Designing a minibinder against a Stentor PX domain-containing protein

The target is a PX domain-containing protein from the ciliate Stentor coeruleus, and the sequence used here may cover just one domain: MEIHIPSYREIEHGKKSFIVYRIEVSFREWRNIIEKRYSEFVELHEVMKLIQKIIKKPIPSLPPHKSFKSLLSKLSQEDLEERRSDLENYLRALEISPCAKHSKFFPEFVSLPLRFRDDWALGFNDEGN

The starting design is a helical minibinder of 88 residues: MTEEEVRELVKEAYIEYNAERRLIRRGKFKLGKKEEEEFEKEYPAIQKVAAQFFTKEEREQFERIAELYSEYLEKLERRKRRRRRRRR

Folding the sequences together gives this model.
Amino acid sequence: MEIHIPSYREIEHGKKSFIVYRIEVSFREWRNIIEKRYSEFVELHEVMKLIQKIIKKPIPSLPPHKSFKSLLSKLSQEDLEERRSDLENYLRALEISPCAKHSKFFPEFVSLPLRFRDDWALGFNDEGN
Amino acid sequence: MTEEEVRELVKEAYIEYNAERRLIRRGKFKLGKKEEEEFEKEYPAIQKVAAQFFTKEEREQFERIAELYSEYLEKLERRKRRRRRRRR
Repeated sequence: MEIHIPSYREIEHGKKSFIVYRIEVSFREWRNIIEKRYSEFVELHEVMKLIQKIIKKPIPSLPPHKSFKSLLSKLSQEDLEERRSDLENYLRALEISPCAKHSKFFPEFVSLPLRFRDDWALGFNDEGN
Repeated sequence: MTEEEVRELVKEAYIEYNAERRLIRRGKFKLGKKEEEEFEKEYPAIQKVAAQFFTKEEREQFERIAELYSEYLEKLERRKRRRRRRRR
């Protein structure tokens, strides 16, 4: 599966705003574009950490929460670019992990159609290669 | 690791988390502050993970097993406390 996070954008909703990261995913003839907030990566990671604890297979580290300085102010463009790059690397590393392949959470996160799930998981798992 | 092996490990974890929650809710087991924070994250996570592997009916069966397991664990702790008192 090929994964790329080329950009991010700010979404304003009333008086609040938040950053979404554009995720471009491809597998065989299938292509998809989705947008996810950092908090959605955190939710995925919490489940992956539990699966790691259960099956004892490694997963990548999630890019850190906002630093103490970032909590006092909005993230800079440099901080956002760093996070974009780190989240891209995170998903690429997670995609090949046994924890991602033994559960439905990763394919659901990228909206991989059910018809491709087995080909992605069974044909490319670490034990079957 | 096979799908069957993963399912069995998830079942075991689901039962253990539910038994522990029952003991905590009844005041029979107390976590330190750090462990409590981790449990508050992990308990909802195991619900989601188990739902991906097992039907609602299967999870309800495992919860009944967790109840029995929590009762067993409570009995073991009472046995340990009685032994310590007799040695005093």

The site on the target is mostly helical. V47, L50, I51, I54, I55 and F105 provide a hydrophobic surface, accompanied by the polar or charged E46, K49, K53, H102, S103, K104 and R117. The binder meets this site mainly with its first and second helices.

Each variant makes one substitution in the template, meaning the best design so far, which at first is the starting design. All structures and binding effects described here are computed predictions, and none has been measured.

Consider A13->L in the binder's first helix. Does it raise, lower, or preserve binding to the target? It lowers predicted binding sharply. In the template, A13 rests its methyl group against the target's I54, whereas the leucine variant has no reliable bound arrangement. Leucine suits isoleucine chemically, so the likely problem is too little room for the larger side chain.

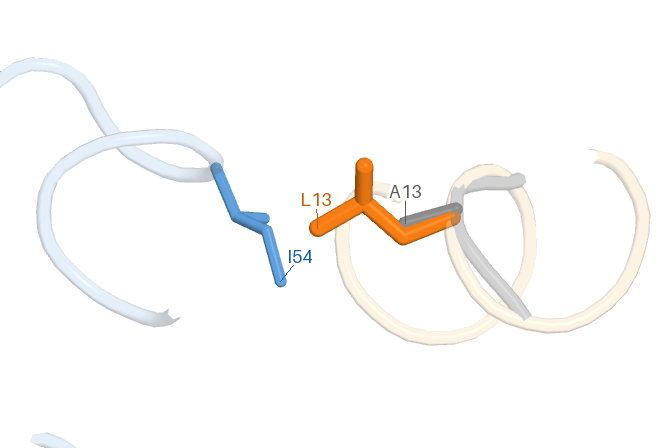
A13->L beside target I54, with the variant overlaid on the template's pose, the old side chain in gray, the new one in orange and the target residue in blue. Throughout, dashed lines are the polar contacts of just the one model drawn; the text goes by what most predictions agree on, which may be fewer bonds.

Claim: the Q52->A variant is a better binder than the template. Agree or disagree? Disagree; it is predicted to bind worse. Q52, in the binder's second helix, hydrogen-bonds to the backbone of target K104 and lies against K104 and F105. Alanine is much shorter and its side chain cannot form that bond, which may be why this variant cannot be placed on the target with confidence.

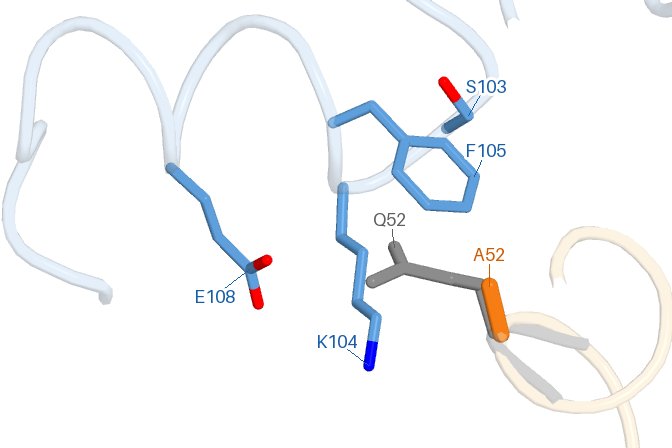
Q52->A with target S103, K104, F105 and E108.

Would the Q52->E variant bind the target more weakly than the template, or more strongly? More strongly, the prediction says. Glutamate keeps the hydrogen bond to the backbone of target K104, lies against S103 and K104 instead of K104 and F105, and adds a salt bridge to target R117. It has nearly the shape of glutamine, so the new charge pairing is the likeliest source of the gain. This variant becomes the template.

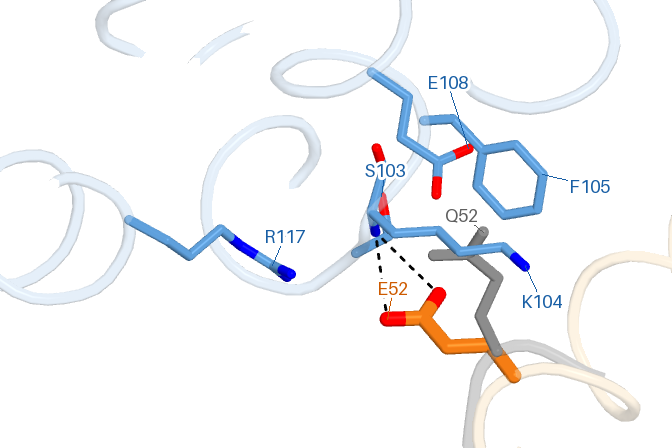
Q52->E with target S103, K104, F105, E108 and R117.

Does R86->F improve binding, or is it a liability? Neither; it is predicted to be about neutral. Position 86 lies in the arginine-rich end of the binder's third helix, where neither residue makes lasting contact with the target. An aromatic ring presumably gains nothing without a surface to cover, and the template keeps R86.

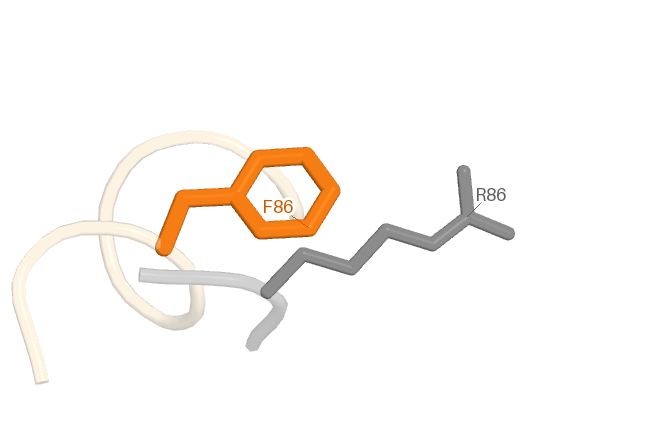
R86->F, with no target residue near enough to be drawn.

How would you characterise the binding outcome of R87->E? Predicted binding is essentially unchanged. This substitution reverses a charge in the binder's third helix, but neither arginine nor glutamate engages the target steadily from here. The charge appears too remote to matter, and the substitution is not kept.

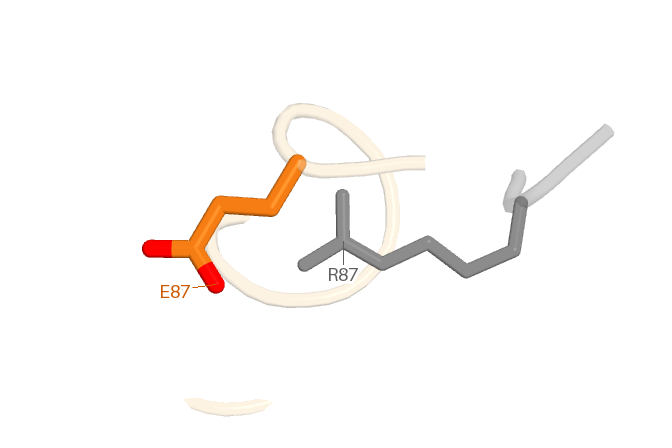
R87->E, with the template overlaid on the variant's pose and no target residue within drawing range.

Should I prioritize A13->W when choosing which binders to make? No, deprioritize it; expected binding falls steeply. The largest side chain replaces the small alanine that touches target I54, and the variant finds no dependable position on the target. Together with the leucine result, this suggests that the first helix sits too close to the target to admit bulk here.

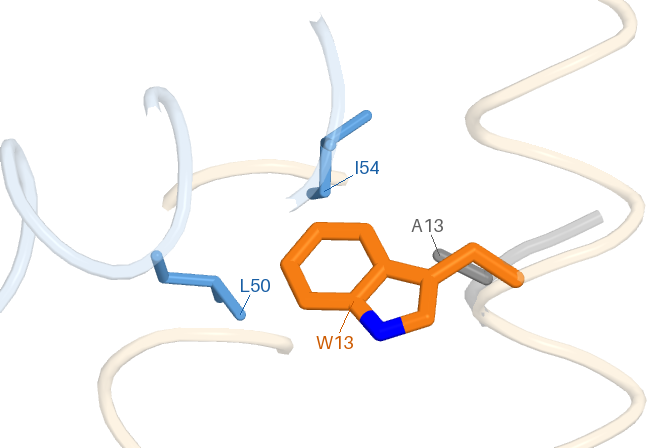
A13->W near target L50 and I54, with the variant overlaid on the template's pose.

Consider F53->A in the binder's second helix. Does it raise, lower, or preserve binding? It lowers computed binding greatly. The binder's F53 only grazes target H102, yet without it there is no convincing model of the complex. So faint a contact does not explain the loss. The ring may instead support the binder's own helical packing.

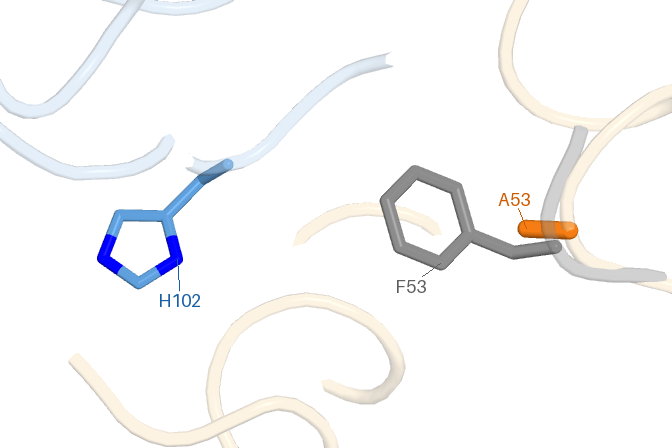
F53->A near target H102, with the variant overlaid on the template's pose.

Claim: the K48->R variant is a better binder than the template. Agree or disagree? Disagree; its modelled binding is worse. K48, in the binder's second helix, leans on target F105, and arginine does so too while keeping the positive charge. The contacts leave the decline unexplained, although lysine's slimmer end may fit more easily than a broad guanidinium group.

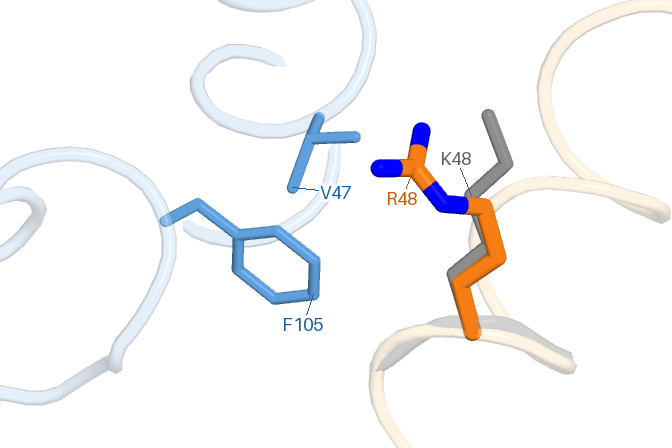
K48->R with target V47 and F105.

Would the A13->K variant bind more weakly than the template, or more strongly? Far more weakly, by prediction. Where alanine sits against target I54, lysine brings a long, charged side chain, and the binding arrangement becomes uncertain. Aliphatic, aromatic and charged replacements have now all fared badly, which points to their shared feature, greater size.

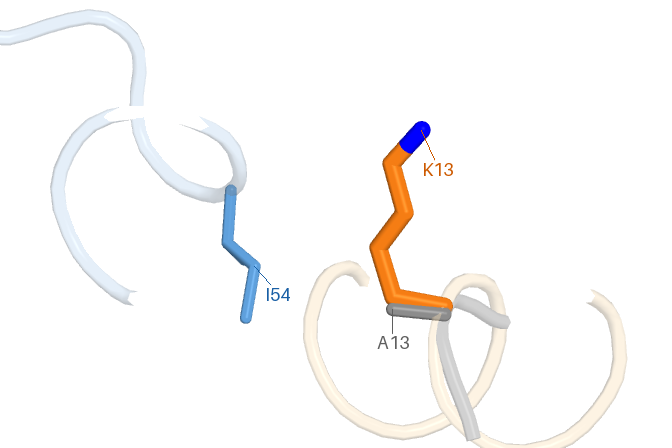
A13->K with target I54.

Does E52->Y improve binding, or is it a liability? It is predicted to be a serious liability. The binder's E52 bonds to the backbone of target K104 and pairs with target R117, while the tyrosine variant yields no trustworthy complex. Tyrosine can form hydrogen bonds, but a bulky, neutral ring is probably a poor stand-in for a carboxylate on a flexible chain.

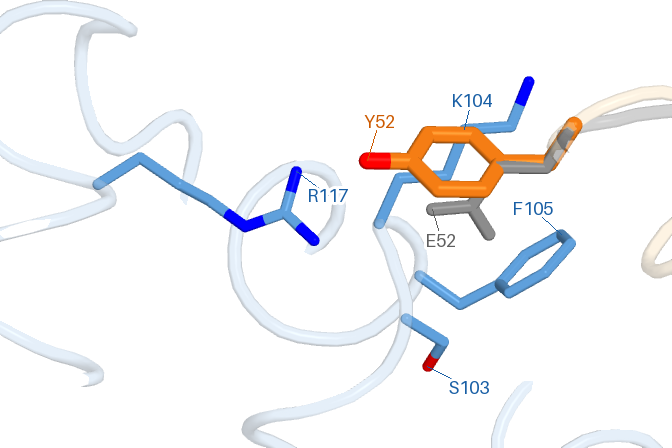
E52->Y near target S103, K104, F105 and R117, with the variant overlaid on the template's pose.

How would you characterise the binding outcome of E42->L? Predicted binding is severely impaired. E42, in the binder's second helix, lies against target L50 and K53 and forms a salt bridge with that lysine. With leucine, the binder has no well-defined place on the target. Leucine could in principle supply nonpolar contact, so the missing negative charge is a plausible cause.

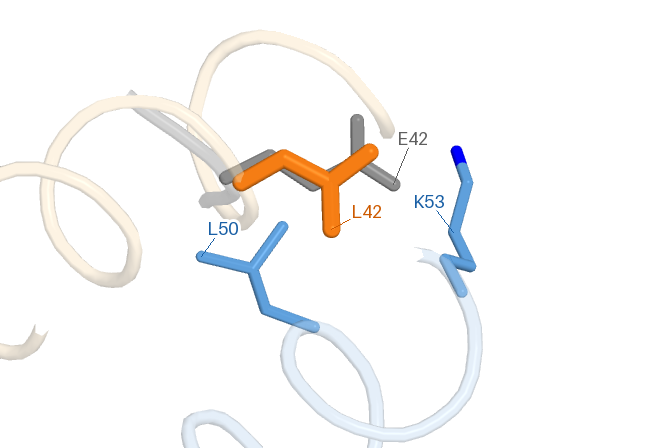
E42->L near target L50 and K53, with the variant overlaid on the template's pose.

Should I prioritize A45->I when choosing which binders to make? Yes, prioritize it; predicted binding rises greatly. A45, in the binder's second helix, touches only L50 of the target, whereas isoleucine also reaches E46 and V47. The branched hydrophobic side chain seems to fill space that alanine leaves empty. Unlike the binder's A13, this alanine apparently has room to grow. The variant, carrying I45 and E52, becomes the template.

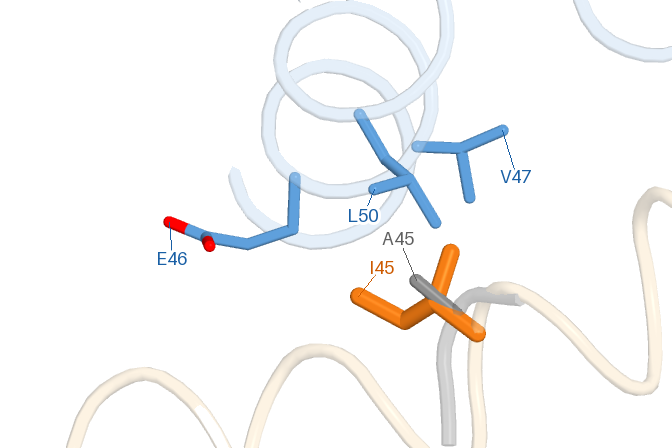
A45->I with target E46, V47 and L50.

Consider E52->F. Does it raise, lower, or preserve binding? It lowers modelled binding by a wide margin. Phenylalanine still lies against target S103 and K104, but both the hydrogen bond to the K104 backbone and the salt bridge to R117 disappear. The value of binder position 52 therefore seems to come from polar bonding more than from covering the surface.

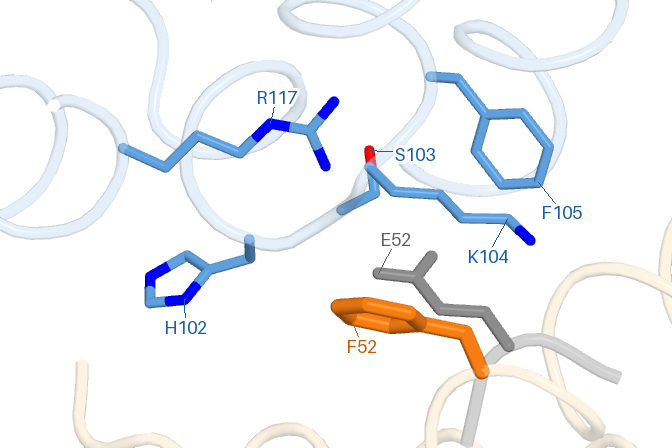
E52->F with target H102, S103, K104, F105 and R117.

Claim: with I45 now in place, the R86->F variant is a better binder than the template. Agree or disagree? Disagree; the two are predicted to be about equal. As before, neither side chain at this position in the binder's third helix holds a contact with the target, and R86 stays.

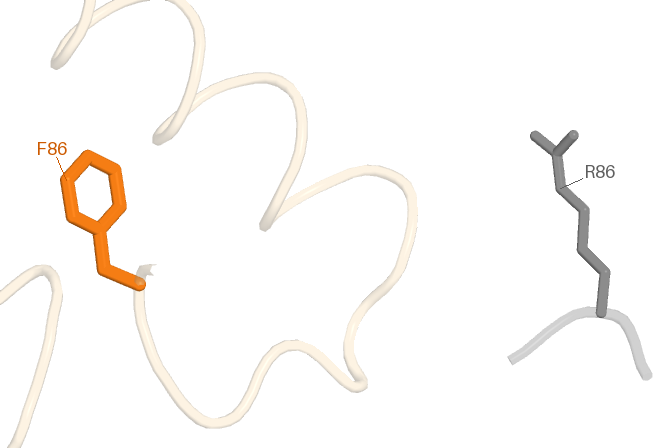
R86->F in the template carrying I45, with no target residue close enough to appear.

Would the F39->R variant bind more weakly than the template, or more strongly? It is expected to bind more strongly. F39, in the binder's second helix, has no persistent contact with the target. Arginine comes near target K53, and the binder's E38 now sits near target E46. Both pairings bring like charges together and would ordinarily repel, so they do not explain the gain. One possibility is that a polar residue here helps the helix settle in a better position. R39 joins I45 and E52 in the template.

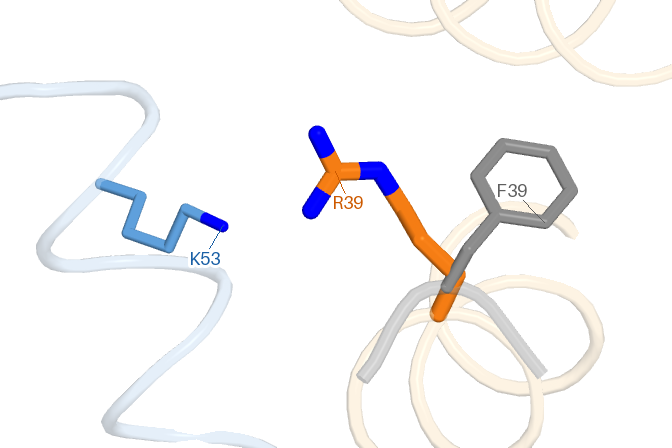
F39->R with target K53.

Does P44->K improve binding, or is it a liability? In the prediction it is a major liability. Neither proline nor lysine at this position in the binder's second helix keeps contact with the target. The binder's R39 is no longer close to target K53, but that hardly accounts for the loss. Proline restricts the backbone, so it may set a local shape that presents the neighbouring interface residues.

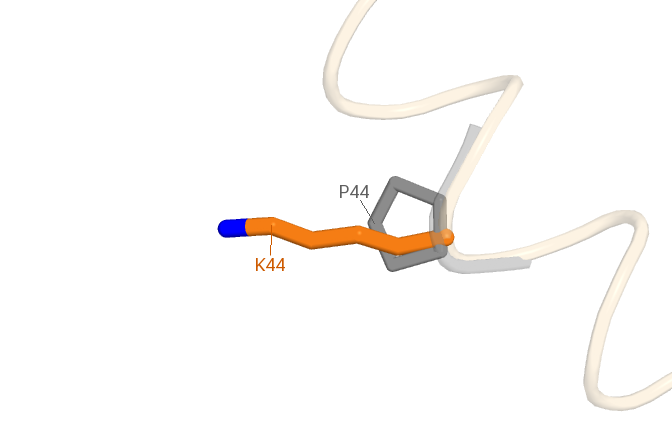
P44->K, with no target residue near enough to be shown.

How would you characterise the binding outcome of I45->W? Computed binding is heavily impaired. Tryptophan retains contact with target E46 and V47 and reaches F105, but gives up L50. Elsewhere, the binder's E52 loses its salt bridge to target R117, and its E38 is no longer near target E46. The oversized ring probably shifts the binder enough to disturb contacts well away from the substitution. The template keeps I45.

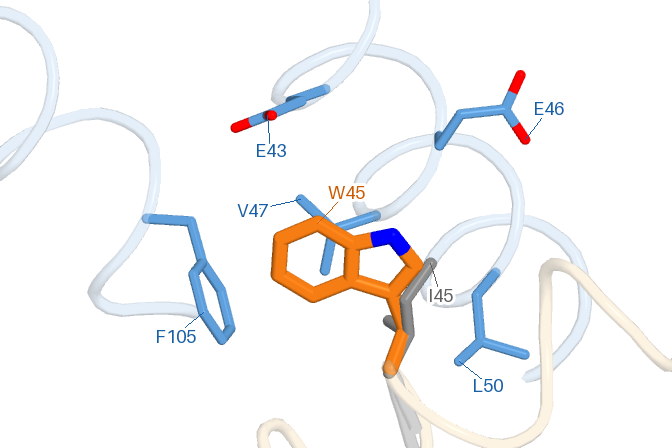
I45->W with target E43, E46, V47, L50 and F105.

The best design overall carries F39->R, A45->I and Q52->E. Its interface is modelled with confidence, and it is predicted to bind far better than the starting design. Its sequence is: MTEEEVRELVKEAYIEYNAERRLIRRGKFKLGKKEEEEREKEYPIIQKVAAEFFTKEEREQFERIAELYSEYLEKLERRKRRRRRRRR

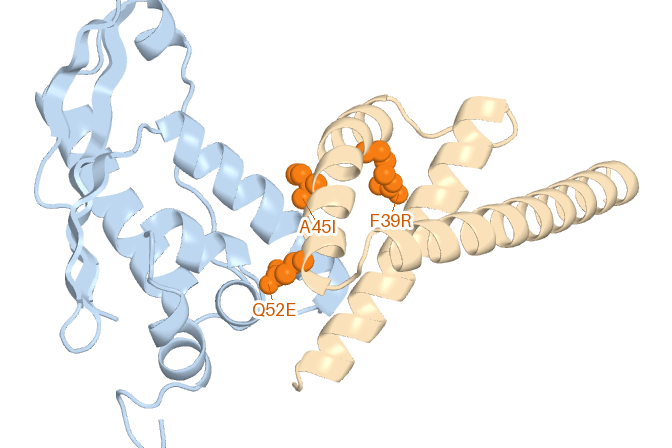
The final complex, with the target in pale blue, the binder in pale orange and the side chains from F39->R, A45->I and Q52->E as orange spheres.

What does this target want from a binder? The predictions favor a hydrophobic centre with closely matched side-chain sizes. Binder position 45 does best with isoleucine, which covers target E46, V47 and L50, while position 13 does best with a small alanine against target I54. In the final model, the binder's Y17 and I46 also cover target L50, its K48 and V49 meet target F105, and its M1, V6 and L9 lie over the patch formed by target I55 and H102. Of these supporting positions only 48 is varied, and lysine is preferred to arginine there.

Around that centre, the predictions favor acidic side chains facing the target's basic ones. Binder E42 pairs with target K53, and binder E52 pairs with target R117 while hydrogen-bonding to the K104 backbone. The final model also pairs binder E38 with target K49. The binder's R39, P44 and F53 are favored too, for reasons their target contacts do not reveal, so a residue with little contact is not necessarily free to change.

The predictions argue against enlarging binder position 13, placing tryptophan at 45, and exchanging the glutamates at 42 or 52 for nonpolar or aromatic residues. The substitutions at 86 and 87, away from the site, offer no predicted benefit.